Mutating a nanobody against a single-stranded DNA-binding protein

The target was a single-stranded DNA-binding protein from Thermoleophilia, possibly one domain of it. The site combined a helical stretch with neighbouring strands, offering a hydrophobic patch bordered by charged side chains.

Target sequence: MSTSGPAVNSITLVGHLTSDPVLRNLQDGRSVCDMRLAVNDPRDQPPLYIDVATFGASAEACAKYLAKGRQIAVTGRLLYREWEADDGTRRSKHQVVGRVRFGARPDDAGQPADTEQPAESESEVEAF

Starting nanobody: EVQLVESGGGLVQAGGSLRLSCVASGIISDDDLLAWYRQPPGNERDWVATIYRSTLDYADSVKGRFTVSRDNAKNTLYLQMNSLEPEDTATYYCWDFEDQIWGQGTLVTVSS

Structure prediction before any mutation:
């Protein structure tokens, strides 16, 4: 006899921001900070690019104190979202939601590694 | 587990001053991002001030009147509030970014 098995959804990443964080408000008034993280591969493979979000006071702090190139650690869950765009197209993305910690500041003499990223790396889902 | 406890709230006349304290049960250091928020009656919680390393930041509505500081030896965050106005009436909360925890709040009432 089977009962529900355990579900595990845990992700930890350390990387650097590919652009400045974007602060916005949800319809219920909560703040959301949208970030995009690049996680370099030590074997010279292309970086992992992944969207990261945090909420509330954490979102406000991230938007205020982080910038492109800043290192962060995120611990949280990997989520899948679908929505309908204004043009009726179904869109989707994977996104990490979790707790953010600030990493080391980039040296003023050093610059982030080449961080050219795809414009959008998530798949789109078209449904009507 | 880290806890934050605010104190120092009370009733004060417009133009007056109060100093709020927030005592942490754990160690705080310059690397902690600590903030004050306030929630006016019937309204949403608003950011007031943040201290992070050597950076002090304030909401426009309180800049020049409020000063945030901390004493790491006492594990305490402070908010010095001067030139208080009736619109400063709110429950004041401290917040710790690292653990994403809130204090229980301390009520400040500014009478006209």
């Amino acid at each position: 006899m089977s009962t529900s098995g355990p579900a595990v959804n845990s992700i930890t990443l350390v990387g650097h921001l590919t652009s400045d964080p974007v602060l916005r408000n949800l319809q219920d008034g909560r703040s959301v900070c949208d970030m995009r993280l690049a996680v370099n591969d030590p074997r010279d493979q292309p970086p992992l690019y992944i969207d990261v979000a945090t909420f509330g006071a954490s979102a406000e702090a991230c938007a205020k104190y982080l910038a492109k190139g800043r290192q962060i650690a995120v611990t949280g869950r990997l989520l899948y979202r679908e929505w309908e765009a204004d043009d009726g197209t179904r869109r989707s993305k994977h996104q990490v939601v979790g707790r953010v910690r600030f990493g080391a500041r980039p040296d003023d003499a050093g610059q982030p590694a080449d961080t050219e990223q795809p414009a959008e790396s998530e798949s789109e889902v078209e449904a009507f | 587990e880290v806890q934050l406890v605010e104190s120092g709230g009370g009733l004060v006349q417009a133009g007056g001053s109060l100093r709020l304290s927030c005592v942490a049960s754990g160690i705080i250091s310059d690397d902690d991002l600590l903030a004050w928020y306030r929630q006016p009656p019937g309204n949403e919680r608003d950011w007031v001030a943040t201290i992070y390393r050597s950076t002090l930041d304030y909401a426009d509505s309180v800049k020049g009147r409020f000063t945030v500081s901390r004493d790491n030896a006492k594990n305490t965050l402070y908010l010095q509030m001067n030139s208080l106005e009736p619109e400063d009436t709110a429950t004041y909360y401290c917040w710790d970014f690292e653990d994403q925890i809130w204090g229980q709040g301390t009520l400040v009432t500014v009478s006209s």

Residues are numbered sequentially along each chain, not by an antibody scheme. All structures and binding changes described here were computed, and none was measured at the bench.

In the starting model, the binder's Leu33, Thr50, Tyr52 and Asp57 gathered around target Tyr65. Its Tyr37, Trp47, Trp95 and Trp102 lay against the helical stretch, while CDR3 residues Phe97, Glu98 and Gln100 reached the strand from target Arg99 to Phe102. Each mutant was made from, and compared with, the best design so far, the incumbent.

With Tyr52→Met in CDR2, predicted binding moved downward. The tyrosine had packed on target Tyr65 and Phe102 and hydrogen-bonded to target Arg70. Methionine, with neither ring nor hydroxyl, kept only Phe102, which probably explains the loss. The pose also shifted, with binder Thr50 gaining a hydrogen bond to target Tyr65 and binder Leu33 leaving target Ala61.

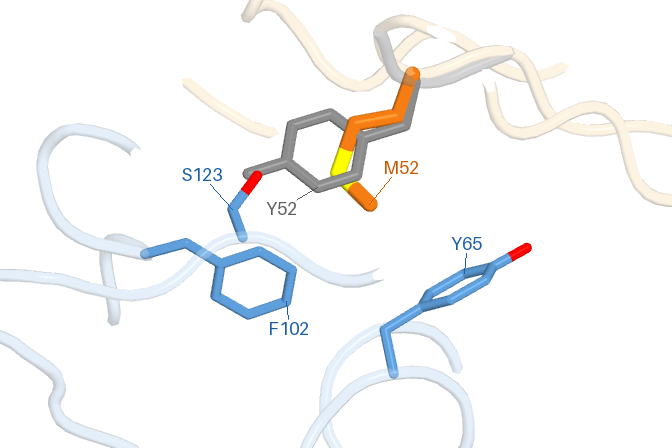
Tyr52→Met near target Tyr65 and Phe102, with the old binder laid onto the new pose, the old side chain gray, the new one orange and target residues blue. Each close-up shows one of several predicted models, with close polar atoms joined by dashes; the text follows the consensus of the predictions, so the two can differ.

The Asp99→Ile mutant, in CDR3, was predicted to bind less strongly. Both side chains only grazed target Arg99, so the contacts do not explain the result.

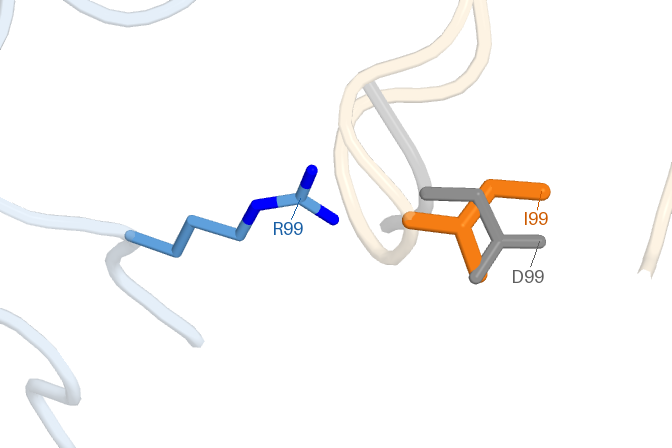
Asp99→Ile beside target Arg99.

Once Asp57→Val/Gln100→Asp was in the sequence, expected affinity was far lower, and the model could not place the binder reliably. Asp57, in CDR2, had packed on target Lys64 and Tyr65 and hydrogen-bonded to the latter, a bond valine's side chain cannot make. Gln100, in CDR3, had hydrogen-bonded to target Ser58 and lain against Arg99. This mutant alone could not say which change mattered.

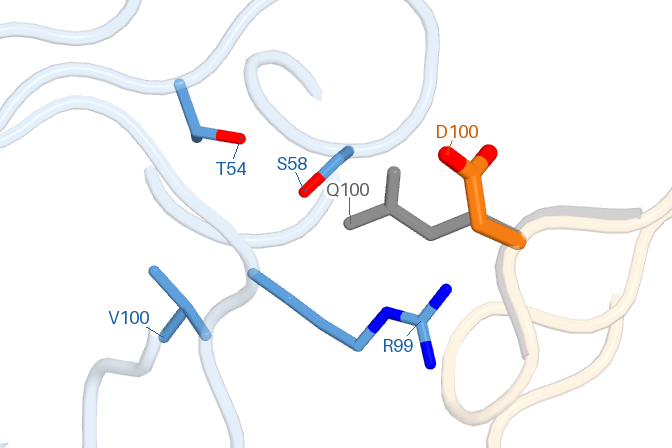
Gln100→Asp near target Ser58, Arg99 and Val100, laid onto the earlier pose.

For Leu33→Ile in CDR1, the takeaway was that modelled binding deteriorated. Leucine had touched target Ala61, Tyr65 and Phe102. Isoleucine lost Ala61, and binder Tyr52 lost its hydrogen bond to target Arg70. The two side chains are equally large and similarly greasy, so branching closer to the backbone presumably fitted this patch less well.

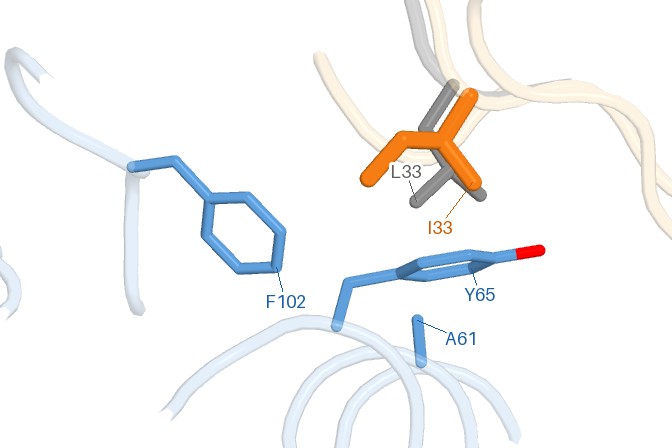
Leu33→Ile with target Ala61, Tyr65 and Phe102.

The predicted verdict on Arg53→Gly in CDR2 was an improved binder, and it became the incumbent. The arginine had made no stable contact, and glycine only brushed target Arg105, but the surrounding binder residues now engaged that arginine. Asp31 formed a salt bridge with it, Asp30 made a backbone hydrogen bond, and Tyr52 packed against it. Removing a bulky positive side chain plausibly let Arg105 approach the acidic CDR1.

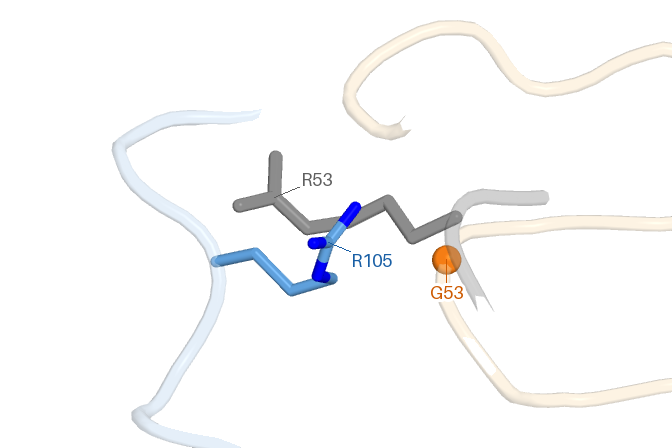
Arg53→Gly beside target Arg105.

Against this incumbent, Phe97→Gln/Asp99→Asn in CDR3 was predicted to be the stronger binder, and both mutations were carried forward. Phenylalanine had packed on target Ser58, Ala61, Cys62, Val100 and Phe102. Glutamine kept Ser58 and Phe102, and added hydrogen bonds to Ser58 and the Val100 backbone. Asn99 had no lasting contact where aspartate had skimmed target Arg99 and Arg101. Binder Glu98 gained a backbone hydrogen bond to target Arg101, while binder Trp47 and Trp95 lost target Lys64 and Ala61, respectively. Polar pairing along the strand may have outweighed the lost packing, though the credit belongs to the pair.

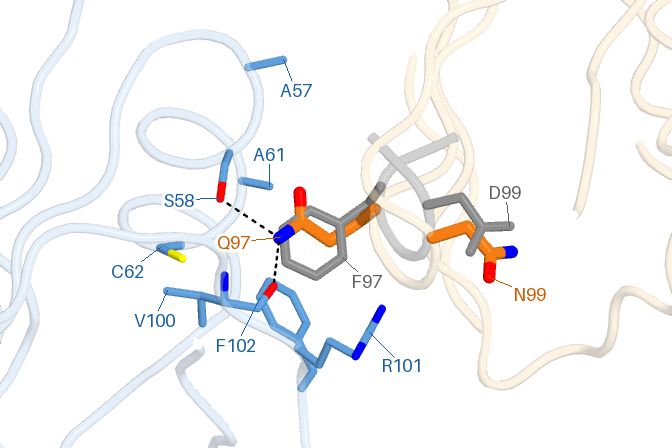
Phe97→Gln/Asp99→Asn with target Ser58, Ala61, Val100, Arg101 and Phe102.

After Thr50→Val/Tyr52→Arg in CDR2, computed binding fell steeply, leaving no dependable pose. Thr50 had rested on target Tyr65, and Tyr52 had been contacting target Tyr65, Arg70, Phe102 and Arg105. Valine keeps threonine's shape without its hydroxyl, whereas arginine would replace a ring with a positive charge close to target arginines. The latter seems the likelier culprit, but it was not tested alone.

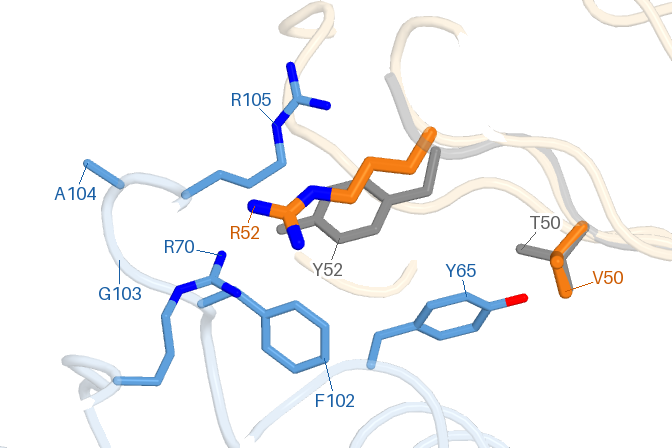
Thr50→Val/Tyr52→Arg near target Tyr65, Arg70, Phe102 and Arg105, laid onto the earlier pose.

The Asp30→Tyr/Tyr52→Asn mutant was expected to bind far less strongly, and its placement was also uncertain. Asp30 had been only lightly touching target Arg105, though replacing it took a negative charge out of CDR1. Asparagine at 52 is polar but probably too small to cover target Tyr65 and Phe102 while reaching Arg70. Either change could have contributed.

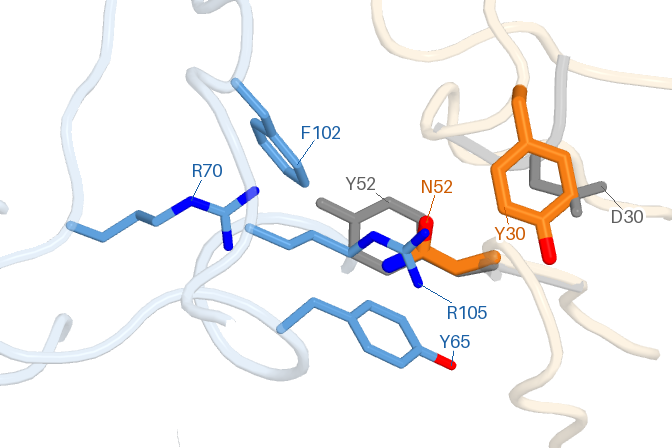
Asp30→Tyr/Tyr52→Asn near target Tyr65, Arg70, Phe102 and Arg105, laid onto the earlier pose.

With Gln100→Met in place, predicted affinity was essentially unchanged, so the incumbent stayed. In that design the glutamine lay on target Arg99 and hydrogen-bonded to the backbone of target Val100. Methionine traded that bond for packing on target Ser58, and binder Glu98 lost its backbone bond to target Arg101. Either the exchange was even or those bonds were worth little.

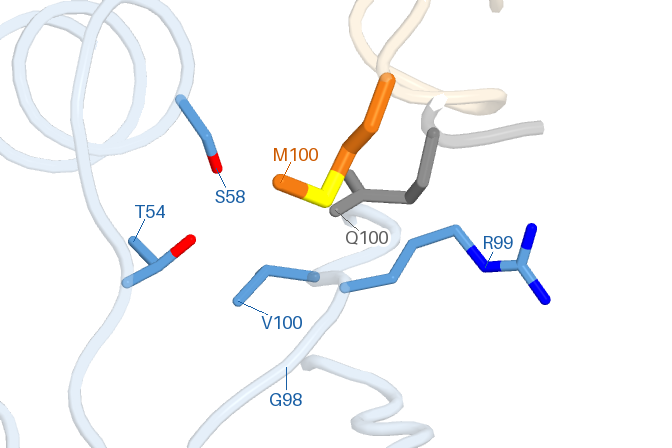
Gln100→Met with target Ser58, Arg99 and Val100.

For Ser54→Tyr/Gln97→Ser, modelled binding deteriorated sharply, and the binder took a different pose. Ser54, in CDR2, had just reached target Arg105, and tyrosine found no consistent partner. Serine at 97 hydrogen-bonded to the backbone of target Phe102, replacing glutamine's bonds to Ser58 and Val100 and its packing. Serine may be too short to span helix and strand, although the added bulk at 54 could also be responsible.

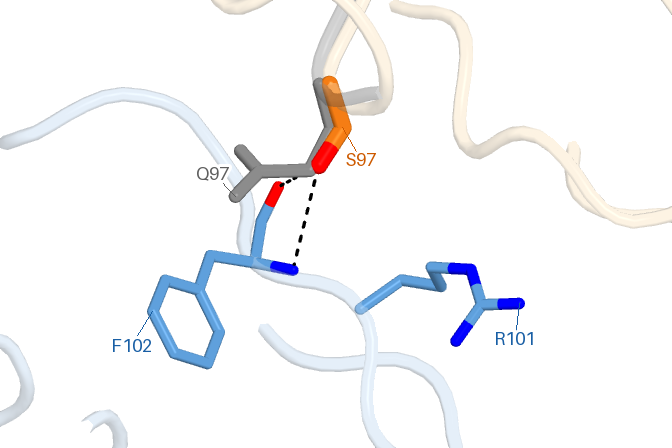
Gln97→Ser near target Arg101 and Phe102, with the old binder laid onto the new pose.

Glu98→Ala/Gln100→Asp was predicted to be an improved binder and became the incumbent. Alanine still packed on target Arg101, without the earlier backbone hydrogen bond. Aspartate still packed on target Arg99, without glutamine's bond to Val100. Binder Trp95 regained target Ala61 as binder Leu33 lost it, and Gln97 let go of target Ser58. These contacts do not readily explain a gain. Moving the negative charge toward Arg99 may have helped, but no salt bridge appeared. Since Asp100 was tolerated here, suspicion for the earlier Asp57→Val/Gln100→Asp result fell mainly on the valine.

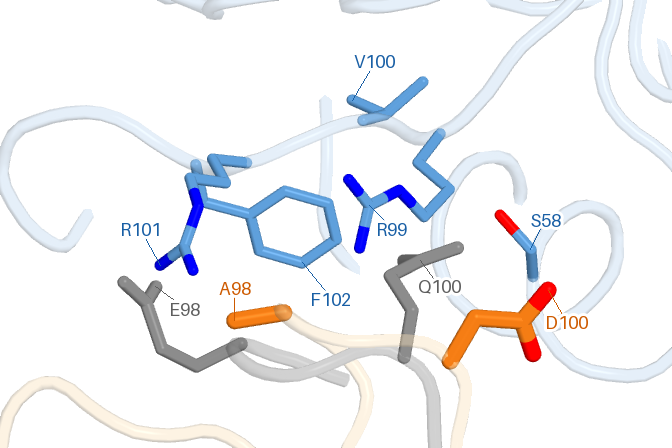
Glu98→Ala/Gln100→Asp with target Ser58, Arg99, Val100 and Arg101.

Relative to the incumbent, Thr55→Ile in CDR2 was modelled as an about equally good binder, and it was not kept. Isoleucine turned a glancing contact with target Tyr65 into proper packing, and binder Asp57 gained a salt bridge to target Lys64. Neither brought a predicted benefit.

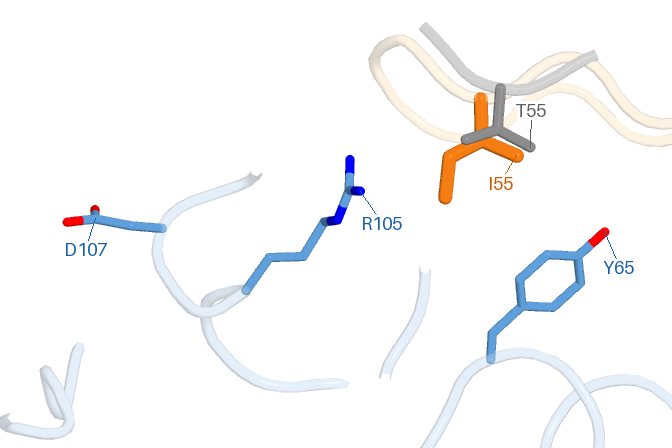
Thr55→Ile near target Tyr65, Arg105 and Asp107.

With Thr55→Arg, computed binding moved neither up nor down, and threonine again stayed. Arginine also packed on target Tyr65, with a shift in pose. That both a hydrophobic and a charged side chain were accepted suggests a permissive position at the rim.

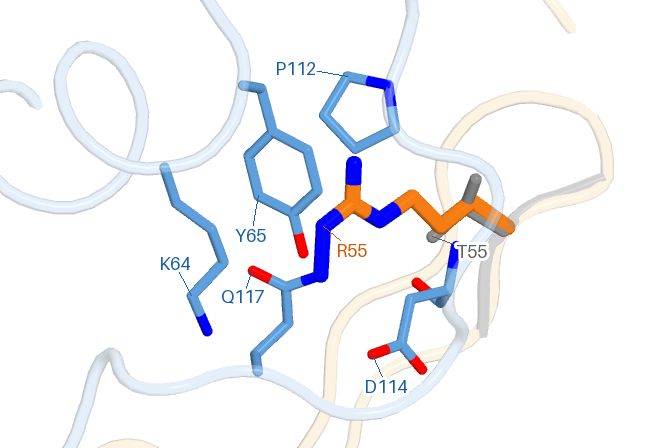
Thr55→Arg near target Lys64 and Tyr65, with the old binder laid onto the new pose.

The Tyr52→Trp/Asp57→Met mutant was predicted to bind much less strongly, and no convincing pose emerged. Both replaced residues had held target Tyr65. Tryptophan is aromatic but larger and lacks the hydroxyl suited to target Arg70, while methionine gives up the carboxylate beside target Lys64 and Tyr65. Their effects could not be separated.

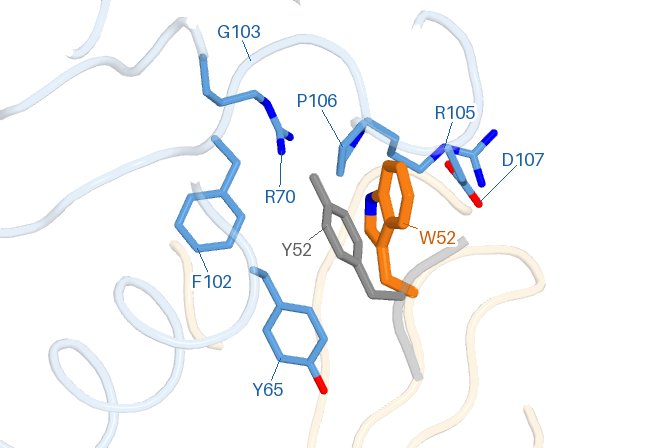
Tyr52→Trp near target Tyr65, Arg70, Phe102 and Arg105, laid onto the earlier pose.

Once Ser54→Asn was introduced, expected affinity was about the same, and the mutation was set aside. Serine's faint contact with target Arg105 disappeared and nothing stable replaced it, so that contact apparently contributed little.

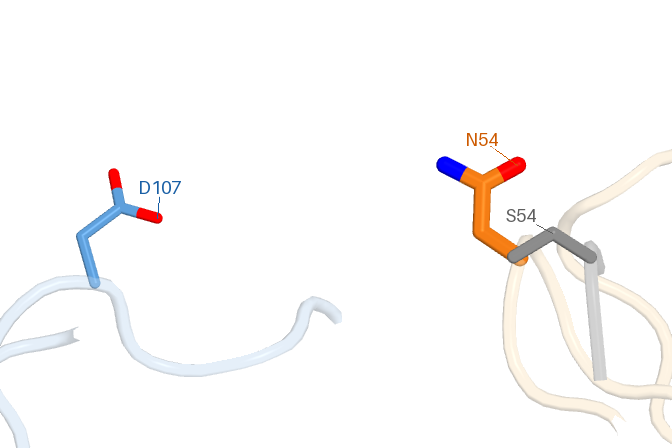
Ser54→Asn near target Asp107.

The takeaway for Asp57→Lys was a large drop in predicted binding. Lysine still packed on target Lys64 and Tyr65, but the hydrogen bond to Tyr65 was gone and a positive charge now lay beside Lys64. The pose shifted, bringing binder Leu33, Trp47 and Thr55 against target Ala61, Lys64 and Tyr65, respectively, without rescuing it. Together with the valine and methionine mutants, this suggested that the carboxylate mattered more than packing here.

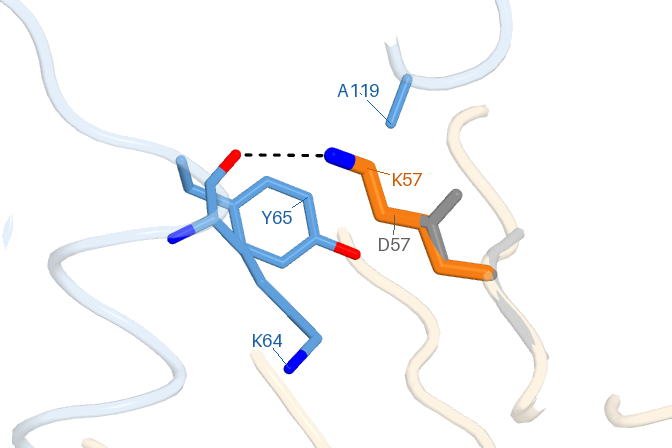
Asp57→Lys near target Lys64 and Tyr65, with the old binder laid onto the new pose.

The computed verdict on Gln97→Met was an impaired binder. Glutamine had hydrogen-bonded to the backbone of target Val100 and packed on Phe102. Methionine packed more widely, on target Ser58, Ala61, Val100 and Phe102, much as the original phenylalanine had, but made no such bond. This single change supported the inference that the strand's backbone prefers a polar partner at 97.

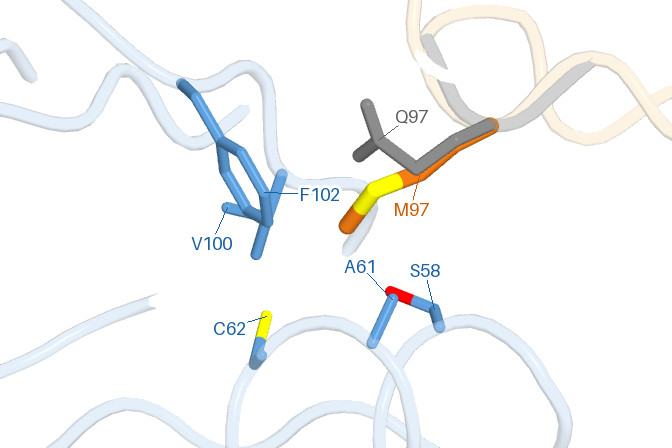
Gln97→Met with target Ser58, Ala61, Val100 and Phe102, the old binder laid onto the new pose.

Compared with the incumbent, Trp95→Leu/Asn99→His in CDR3 was expected to be a far weaker binder. Tryptophan had covered target Ala57, Ser58 and Ala61, whereas leucine scarcely reached Ala57. Histidine, like asparagine, only skirted target Arg99 and Arg101. Binder Asp32 gained a salt bridge to target Arg101, Leu33 regained target Ala61 and Gln97 bonded again to target Ser58, while Asp57 came off target Lys64. Losing the broad ring over the helix is the more obvious explanation, although Asp99→Ile had shown that position 99 can matter without close contact.

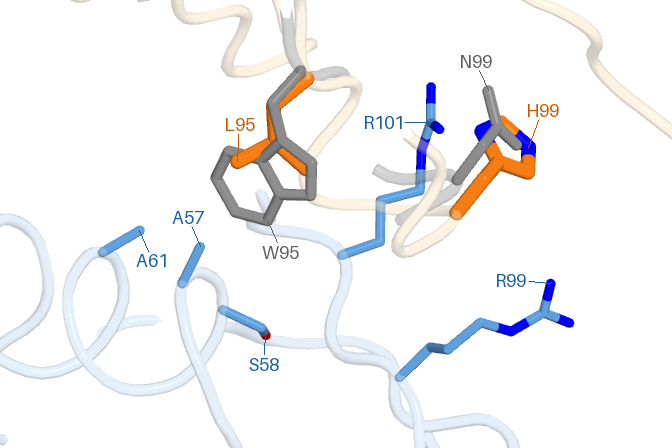
Trp95→Leu/Asn99→His with target Ala57, Ser58, Ala61, Arg99 and Arg101.

The best design overall carried Arg53→Gly/Phe97→Gln/Glu98→Ala/Asp99→Asn/Gln100→Asp. It was predicted to bind far better than the starting nanobody, with a confidently modelled interface.

Final nanobody: EVQLVESGGGLVQAGGSLRLSCVASGIISDDDLLAWYRQPPGNERDWVATIYGSTLDYADSVKGRFTVSRDNAKNTLYLQMNSLEPEDTATYYCWDQANDIWGQGTLVTVSS

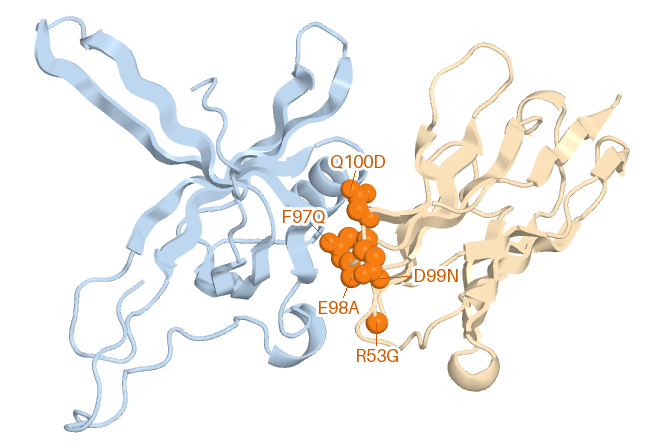
The final complex, with the target pale blue, the binder pale orange and the side chains that differ from the start as orange spheres.

The predictions favor a binder that surrounds target Tyr65 and Phe102 with well-fitted side chains. That means leucine rather than isoleucine at 33, and tyrosine at 52, whose ring packs on the patch while hydrogen-bonding to target Arg70. It also means aspartate at 57, beside target Lys64 and Tyr65. Every mutant that altered 52 or 57 was predicted to be weaker. Over the small side chains of the target helix, the models favor a broad aromatic at 95, though that position was changed only in a pair. Binder Tyr37 and Trp102 also lay on the helix but were never varied.

Along the target strand, the predictions favor glutamine at 97, long and polar enough to hydrogen-bond to the Val100 backbone, with Ala98 and Asp100 together against target Arg101 and Arg99. Near target Arg105 they favor glycine over arginine at 53, apparently letting binder Asp31 form its salt bridge. Positions 54 and 55 showed some tolerance but no gain. The predictions argue against positive charge facing the target's lysine and arginines at 53 and 57, against isoleucine at 99, and against trading the hydrogen bonds at 57 and 97 for extra packing.